The target is a putative nucleotidyltransferase from Thermus thermophilus.

Target sequence: MATSLDRDKEAVLRALRPYLEGTGTRLFLFGSFARGEGRQASDLDLALLSPVPLKDLMPLLREALEEAPVVRRVDLVDLAEAEPAFRERVLSEGVLWAEF

Starting nanobody, numbered sequentially along the chain: QVQLAESGGGLVQPGGSLRLSCSASGGIDSFNMMGWYRQAPGKQRELVASIIISGSGGTNYADSVKGRFTISRDNVEKRVYLEMNNLKPEDTAVYYCNAPRGPTSYWGQGTQVTVSS

Modelled complex:
């Protein structure tokens, strides 16, 4: 039986795939849910690492996620633009959800 | 509701060229990104190329078509094009124009490209 997090994952992937298919972008879950500390009210913290620049796409991806059937508030971070220490932490502690 | 329309498909010999065109009934400017996919018989539909309509005009290509295909847009004609050069039999497929908007995508009816001697 799928969990609510599993349903959110499916909705996120469906929303992002049309924009990210074929780019080689990886999607990570991080934050409280990645640490097993997530609660019903917790944000869904997501990060992208892409071999292509995402600057022009990030607003579109965020818009798609706002319209997706995900109950939780979703935060989306572009790891290429993040501080190096944060990027390293996400890559070491995050859960890979998909590779596009 | 926007409708996408492709044109420019056909039969061509190996090494030949074709130019596909896609238009949108409300114009392409209502989309921020457009692309081309293709599907050969018995295979999954795959991305060929995409272009960001807004912003920098950045493009992305499948490895199998890099250097041979070029996606572009024409702001006067309000169309997106796929220039296909040095065509190979492996490029034979139905080609679809695609434009995502939010979590959904709009698709054209498809145009057949056949590369055969």
């Amino acid at each position: 039986m799928a969990t609510s997090l599993d349903r959110d994952k499916e909705a996120v992937l469906r929303a992002l795939r049309p924009y990210l298919e074929g780019t080689g972008t990886r999607l990570f879950l991080f934050g409280s849910f990645a640490r097993g500390e997530g609660r019903q009210a917790s944000d869904l913290d997501l990060a992208l690492l892409s071999p292509v620049p995402l600057k022009d796409l990030m607003p579109l991806l965020r818009e798609a996620l706002e319209e997706a059937p995900v109950v939780r508030r979703v935060d989306l971070v572009d790891l290429a633009e993040a501080e190096p220490a944060f990027r390293e932490r996400v890559l070491s502690e995050g859960v890979l959800w998909a590779e596009f | 509701q926007v409708q996408l329309a492709e044109s420019g498909g056909g039969l061509v010999q190996p090494g030949g060229s074709l130019r596909l065109s896609c238009s949108a009934s409300g114009g392409i400017d209502s989309f921020n990104m457009m692309g081309w996919y293709r599907q050969a018989p018995g295979k999954q539909r795959e991305l060929v190329a995409s272009i960001i309509i807004s912003g920098s005009g950045g493009t992305n290509y499948a490895d199998s078509v890099k250097g041979r295909f070029t996606i572009s847009r024409d702001n006067v004609e309000k169309r997106v094009y796929l220039e296909m050069n040095n065509l190979k039999p492996e490029d034979t497929a139905v080609y679809y124009c695609n434009a995502p908007r939010g979590p959904t995508s709009y698709w054209g009816q498809g145009t057949q490209v056949t590369v055969s001697s």

All structures and binding effects here are computed estimates that experiments would have to confirm.

## Trial 1: P103I

The binder's Pro103, in CDR3, rests against the target's helical residues Ala15 and Glu67. How is P103I expected to bind compared with the starting design?

It likely binds better, and the mutation is carried forward. Ile103 keeps both contacts, reaches the target's Ala64 and Ala68, and forms a backbone hydrogen bond to Glu67. Isoleucine probably covers this alanine-rich patch more fully, and unlike proline it has a backbone NH to offer.

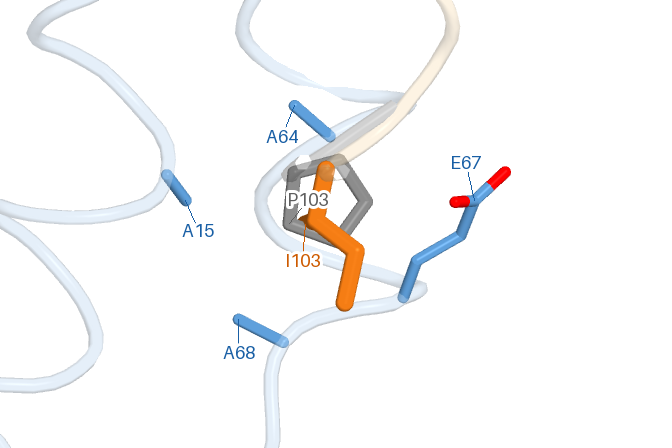
P103I beside the target's Ala15, Ala64, Glu67 and Ala68, with the old side chain gray, the new one orange and target residues blue. Throughout, dashed lines are the polar contacts of just the one model drawn; a bond that most other predictions lack is treated as absent in the text.

## Trial 2: S56T

In CDR2, the binder's Ser56 hydrogen-bonds to the target's Asp56 through both side chain and backbone. Would swapping in S56T improve on the best design so far?

No, it is predicted to be a lateral move, so serine stays. Threonine preserves the hydroxyl and the same bonding, and its extra methyl seems to add nothing.

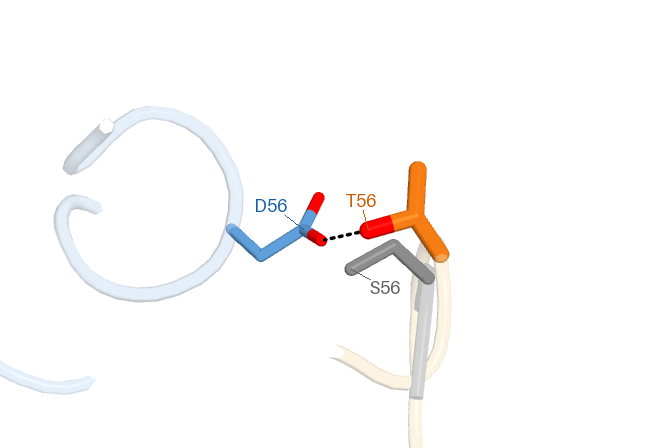
S56T with the target's Asp56.

## Trial 3: G55V and R101N

The binder's Gly55, in CDR2, grazes the target's Asp56, while Arg101, in CDR3, brushes the target's Tyr19. What is the predicted effect of G55V and R101N together?

It is strongly negative, and neither is kept. The variant has no reliable placement on the target. Valine might strain a turn, or arginine might be missed, but the two effects cannot be separated.

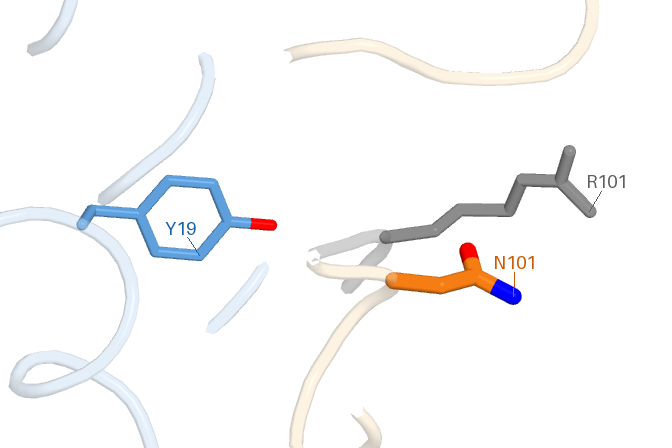
R101N with the target's Tyr19.

## Trial 4: M33T

The binder's Met33, in CDR1, lies against the target's Tyr19. Is M33T predicted to be an improvement on the best design so far?

No, it is a large step backward, with no dependable bound arrangement. Methionine's long, flexible side chain suits an aromatic neighbor, and the shorter, more polar threonine probably cannot fill that space.

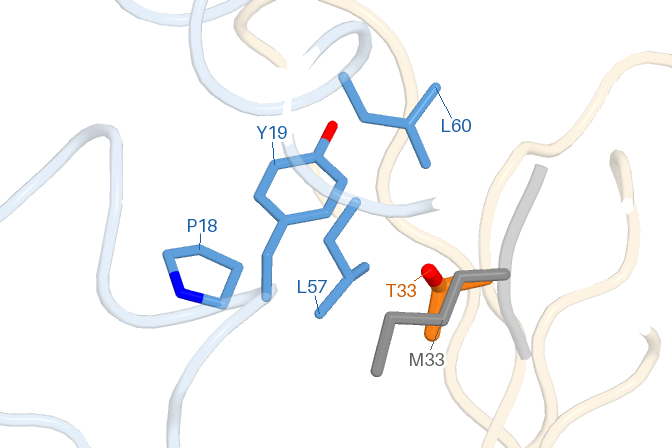
M33T overlaid on the earlier design's pose, with the target's Pro18, Tyr19, Leu57 and Leu60.

## Trial 5: G102V

The backbone of the binder's Gly102, in CDR3, hydrogen-bonds to the target's Tyr19. What does G102V do to binding strength?

Predicted strength falls sharply, and it becomes unclear how the binder would sit. Glycine lets a backbone approach closely and bend unusually, so an added side chain may spoil the geometry of that bond.

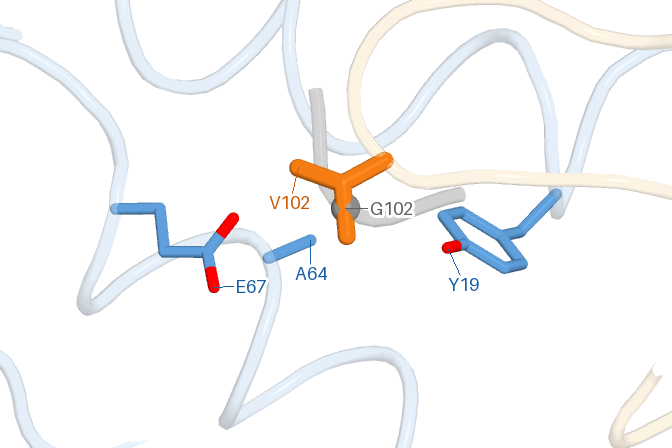
G102V among the target's Tyr19, Ala64 and Glu67.

## Trial 6: G55D

Say we put G55D into CDR2, where the binder's glycine only skims the target's Asp56. Is that a gain, a loss or no real change?

The prediction is a loss, with no trustworthy pose. The new carboxylate might repel Asp56, though a loop that prefers glycine would also account for the earlier variant containing valine.

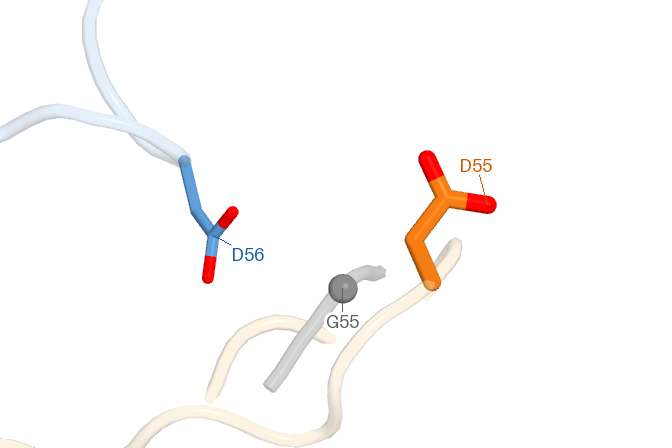
G55D with the target's Asp56.

## Trial 7: G58T

The binder's Gly58, in CDR2, has no lasting contact with the target. How should G58T compare with the best design so far?

Binding likely improves, and Thr58 joins Ile103 in the design. It touches the target's Asp56 only lightly, which hardly explains the gain. A compact, branched residue may steady the loop while placing a hydroxyl near the carboxylate.

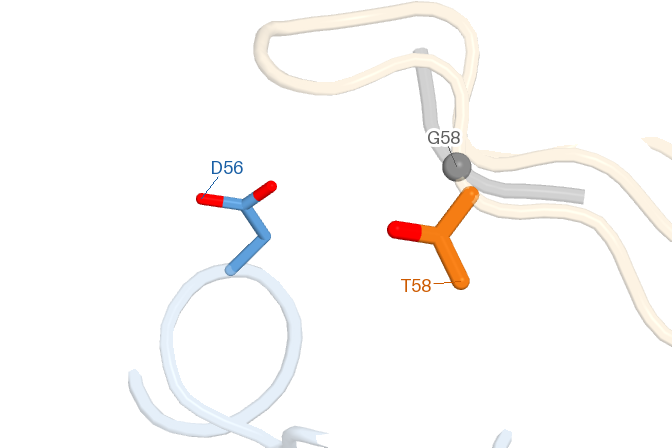
G58T with the target's Asp56.

## Trial 8: S56N

The binder's Ser56 uses its hydroxyl and backbone to hydrogen-bond with the target's Asp56. Would trading it for asparagine, in S56N, give a better binder?

No, a setback is predicted. Asn56 holds no steady contact, and the interface shifts. The binder's Met33 picks up the target's Leu57, but in the framework Leu47 leaves the target's Glu21 and Asn60 loses its hydrogen bond to the target's Gly22 backbone. Since threonine was tolerated, a short hydroxyl side chain seems to fit here better than a longer amide.

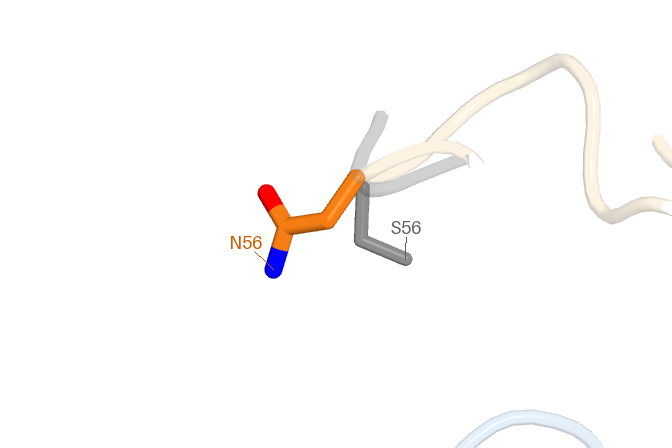
S56N, with the old binder overlaid on the new pose and no target residue near enough to draw.

## Trial 9: R101K and G102Y

In the binder's CDR3, Arg101 grazes the target's Tyr19 and Glu67, and Gly102 bonds to Tyr19 through its backbone. What effect do R101K and G102Y have together?

The computed effect is very negative, and no convincing pose emerges. Lysine keeps the positive charge, so the bulky tyrosine is the likelier cause given the G102V result, but this pair cannot prove it.

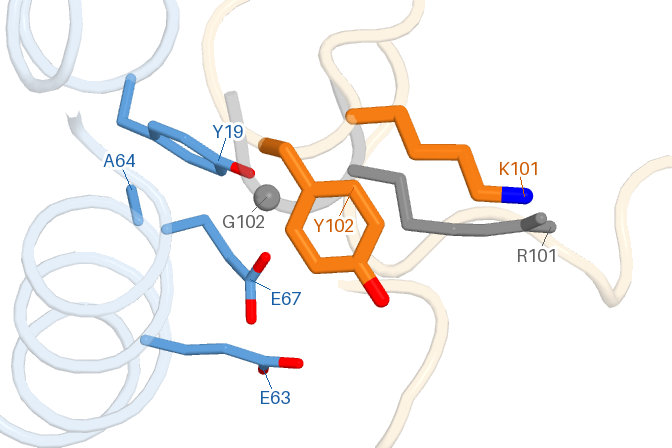
R101K and G102Y with the target's Tyr19, Glu63, Ala64 and Glu67.

## Trial 10: G102D

G102D puts a charged side chain on the binder's Gly102, whose backbone bonds to the target's Tyr19. Is this expected to beat the best design so far?

No, it falls far behind and cannot be placed with confidence. Nearby Glu67 on the target might repel aspartate, but neutral valine also fared badly, so lack of room is the simpler inference.

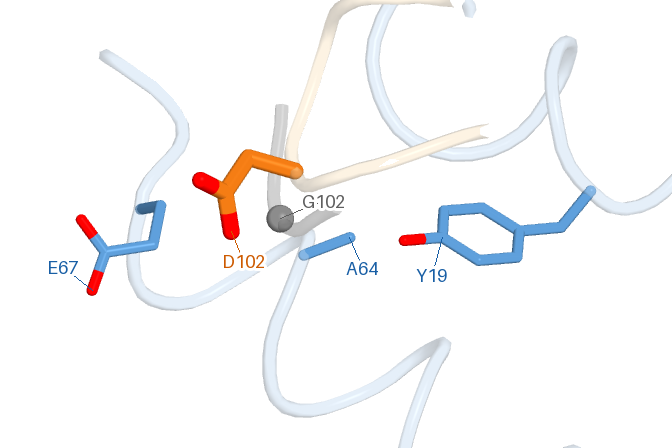
G102D among the target's Tyr19, Ala64 and Glu67.

## Trial 11: I103V and S105L

The binder's Ile103 covers the target's Ala15, Ala64, Glu67 and Ala68, with a backbone bond to Glu67. Further along CDR3, Ser105 brushes the target's Pro18. How do I103V and S105L together affect binding strength?

Modelled strength drops steeply, leaving the pose uncertain. Valine may cover less of the alanine patch, or leucine may crowd Pro18, and neither is tested alone.

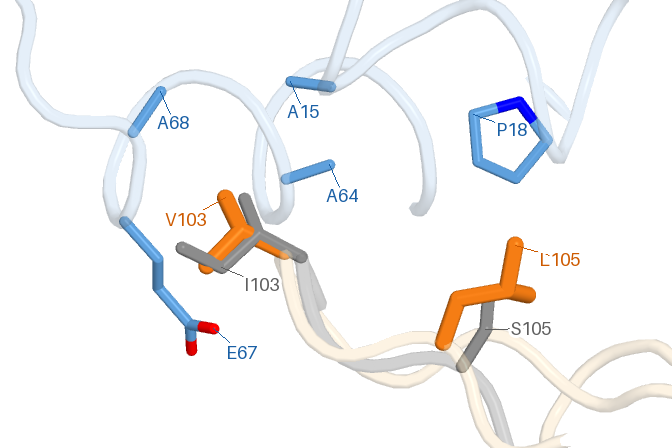
I103V and S105L with the target's Ala15, Pro18, Ala64, Glu67 and Ala68.

## Trial 12: R101H

Suppose we introduce R101H, replacing the binder arginine that lightly touches the target's Tyr19 and Glu67. Do we gain, lose or break even?

We lose, by prediction. His101 still grazes Tyr19 but no longer reaches Glu67. Arginine's length and charge may help near that acidic residue, though such faint contacts are thin evidence.

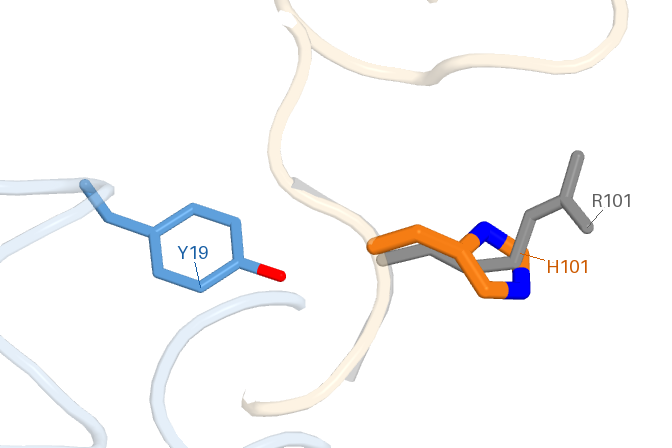
R101H with the target's Tyr19.

## Trial 13: P100L

The binder's Pro100, in CDR3, nestles against Pro18 and Tyr19 on a target helix. What binding should we expect from P100L relative to the best design so far?

It is likely much weaker, and no credible pose is found. Leucine is suitably nonpolar, but it extends farther from the backbone and may be too long for this spot.

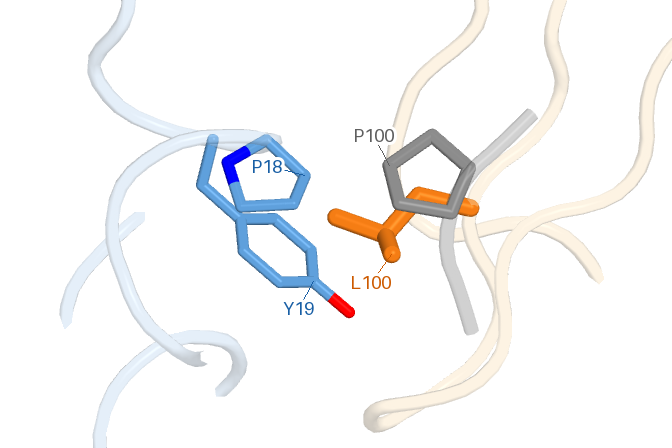
P100L overlaid on the earlier design's pose, with the target's Pro18 and Tyr19.

## Trial 14: G102M

G102M places a flexible side chain where the binder's backbone hydrogen-bonds to the target's Tyr19. Would switching to this variant be an advance?

No, the predicted setback is severe, with no settled binding mode. Even an unbranched side chain that can bend aside apparently finds no room.

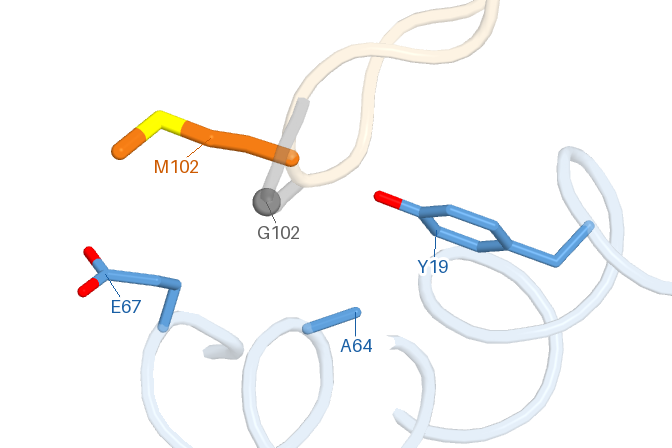
G102M among the target's Tyr19, Ala64 and Glu67.

## Trial 15: T58H

The binder's Thr58 makes glancing contact with the target's Asp56. What is the predicted effect of T58H?

Negative, so threonine remains. His58 leans instead on Val52, in a target loop. That new contact apparently does not make up for losing threonine's compact shape or its hydroxyl near Asp56.

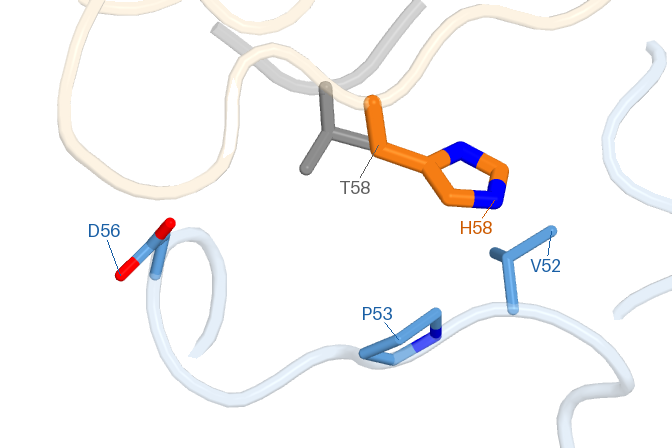
T58H with the target's Val52, Pro53 and Asp56.

## Trial 16: G102F

G102F adds an aromatic ring to the binder's Gly102, the backbone partner of the target's Tyr19. Is it predicted to improve on the best design so far?

No, it is a long step backward, without a reliable pose. Aromatic rings can stack, but branched, acidic, flexible and aromatic replacements all fare poorly here, suggesting that the absence of a side chain is what matters.

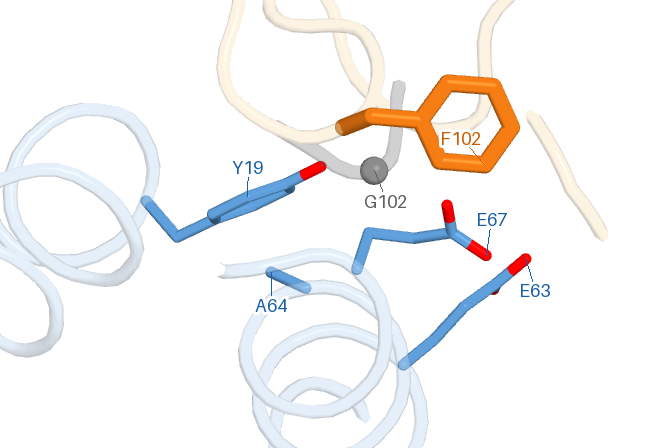
G102F with the target's Tyr19, Glu63, Ala64 and Glu67.

## Trial 17: M33S

M33S puts a small polar residue in place of the binder methionine that presses on the target's Tyr19. What happens to binding strength?

It is computed to decrease greatly, and the binder's placement is in doubt. Like threonine, serine probably lacks the reach and nonpolar surface to cover the tyrosine.

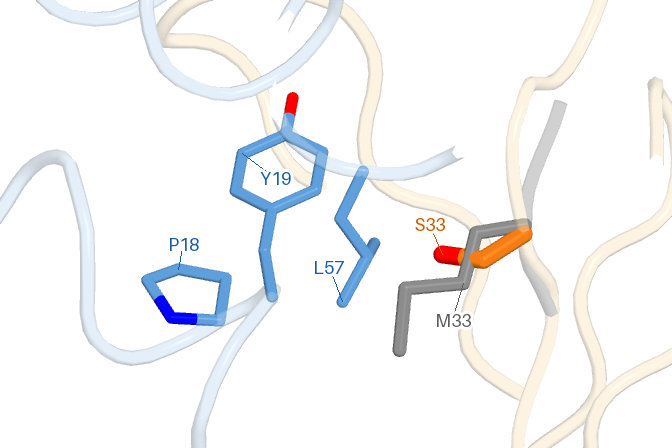
M33S overlaid on the earlier design's pose, with the target's Pro18, Tyr19 and Leu57.

## Trial 18: P100V

Say we make P100V, changing the binder proline that sits against the target's Pro18 and Tyr19. Is the result a gain, a loss or much the same?

It is a large predicted gain, and Val100 is carried forward. Valine keeps both contacts while the interface rearranges. The binder's Asn32, in CDR1, now hydrogen-bonds to and rests on Tyr19, and its Ile52, in CDR2, meets the target's Leu60. In exchange, the binder loses Leu47's contact with Glu21, Asn60's bond to Gly22 and Ser56's backbone bond to Asp56.

Valine is close to proline in size, unlike leucine, but lacks the ring that locks the backbone. It may therefore fill the same space while letting the loops settle around Tyr19.

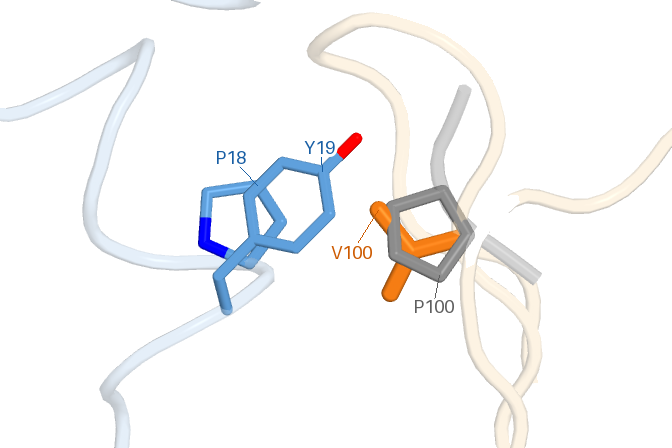
P100V with the target's Pro18 and Tyr19.

## Trial 19: S54R and S105A

The binder's Ser54, in CDR2, just reaches the target's Leu60, and Ser105, in CDR3, skims the target's Pro18. How are S54R and S105A expected to compare with the best design so far?

Binding is likely improved, and both are kept. Arg54 forms a salt bridge with the target's Glu63, Ala105 still only brushes Pro18, and the binder's Ile52 loses contact with Leu60. The salt bridge is a plausible reason, but neither mutation is isolated.

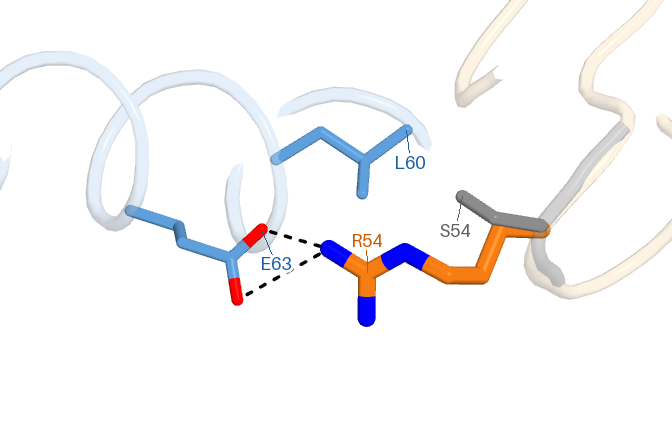
S54R with the target's Leu60 and Glu63.

## What the target wants

The best design overall carries S54R, G58T, P100V, P103I and S105A. It is predicted to bind far better than the starting nanobody, with a confidently modelled interface.

Final sequence: QVQLAESGGGLVQPGGSLRLSCSASGGIDSFNMMGWYRQAPGKQRELVASIIIRGSGTTNYADSVKGRFTISRDNVEKRVYLEMNNLKPEDTAVYYCNAVRGITAYWGQGTQVTVSS

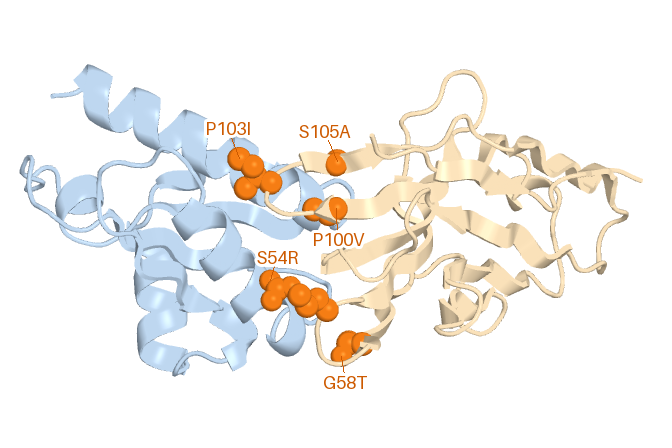
The final complex, with the target pale blue, the binder pale orange and side chains that differ from the start as orange spheres.

The predictions favor a close fit around the target's Tyr19. The binder surrounds it with a long nonpolar side chain at Met33, a compact one at Val100, and hydrogen bonds from Asn32 and the backbone of Gly102. Beside these, nonpolar Ile103 covers the target's Ala15 and Ala64.

At the target's acidic residues, the predictions favor small hydroxyl side chains and a positive charge. In the final model, the binder's Ser56 and Thr58 both hydrogen-bond to Asp56, and Arg54 pairs with Glu63, though its separate benefit is untested. The binder's Ile52 rests on the target's Asp56 and Leu57. From the framework, Tyr37 bonds to the target's Glu21 backbone and Leu47 lies against Gly22.

On the binder, the predictions argue most strongly against replacing Gly102, putting a short polar residue at 33, or using leucine at 100. They also disfavor aspartate at 55, asparagine at 56 and histidine at 58 or 101. Side chains sized to the available space appear to suit this target better than added bulk.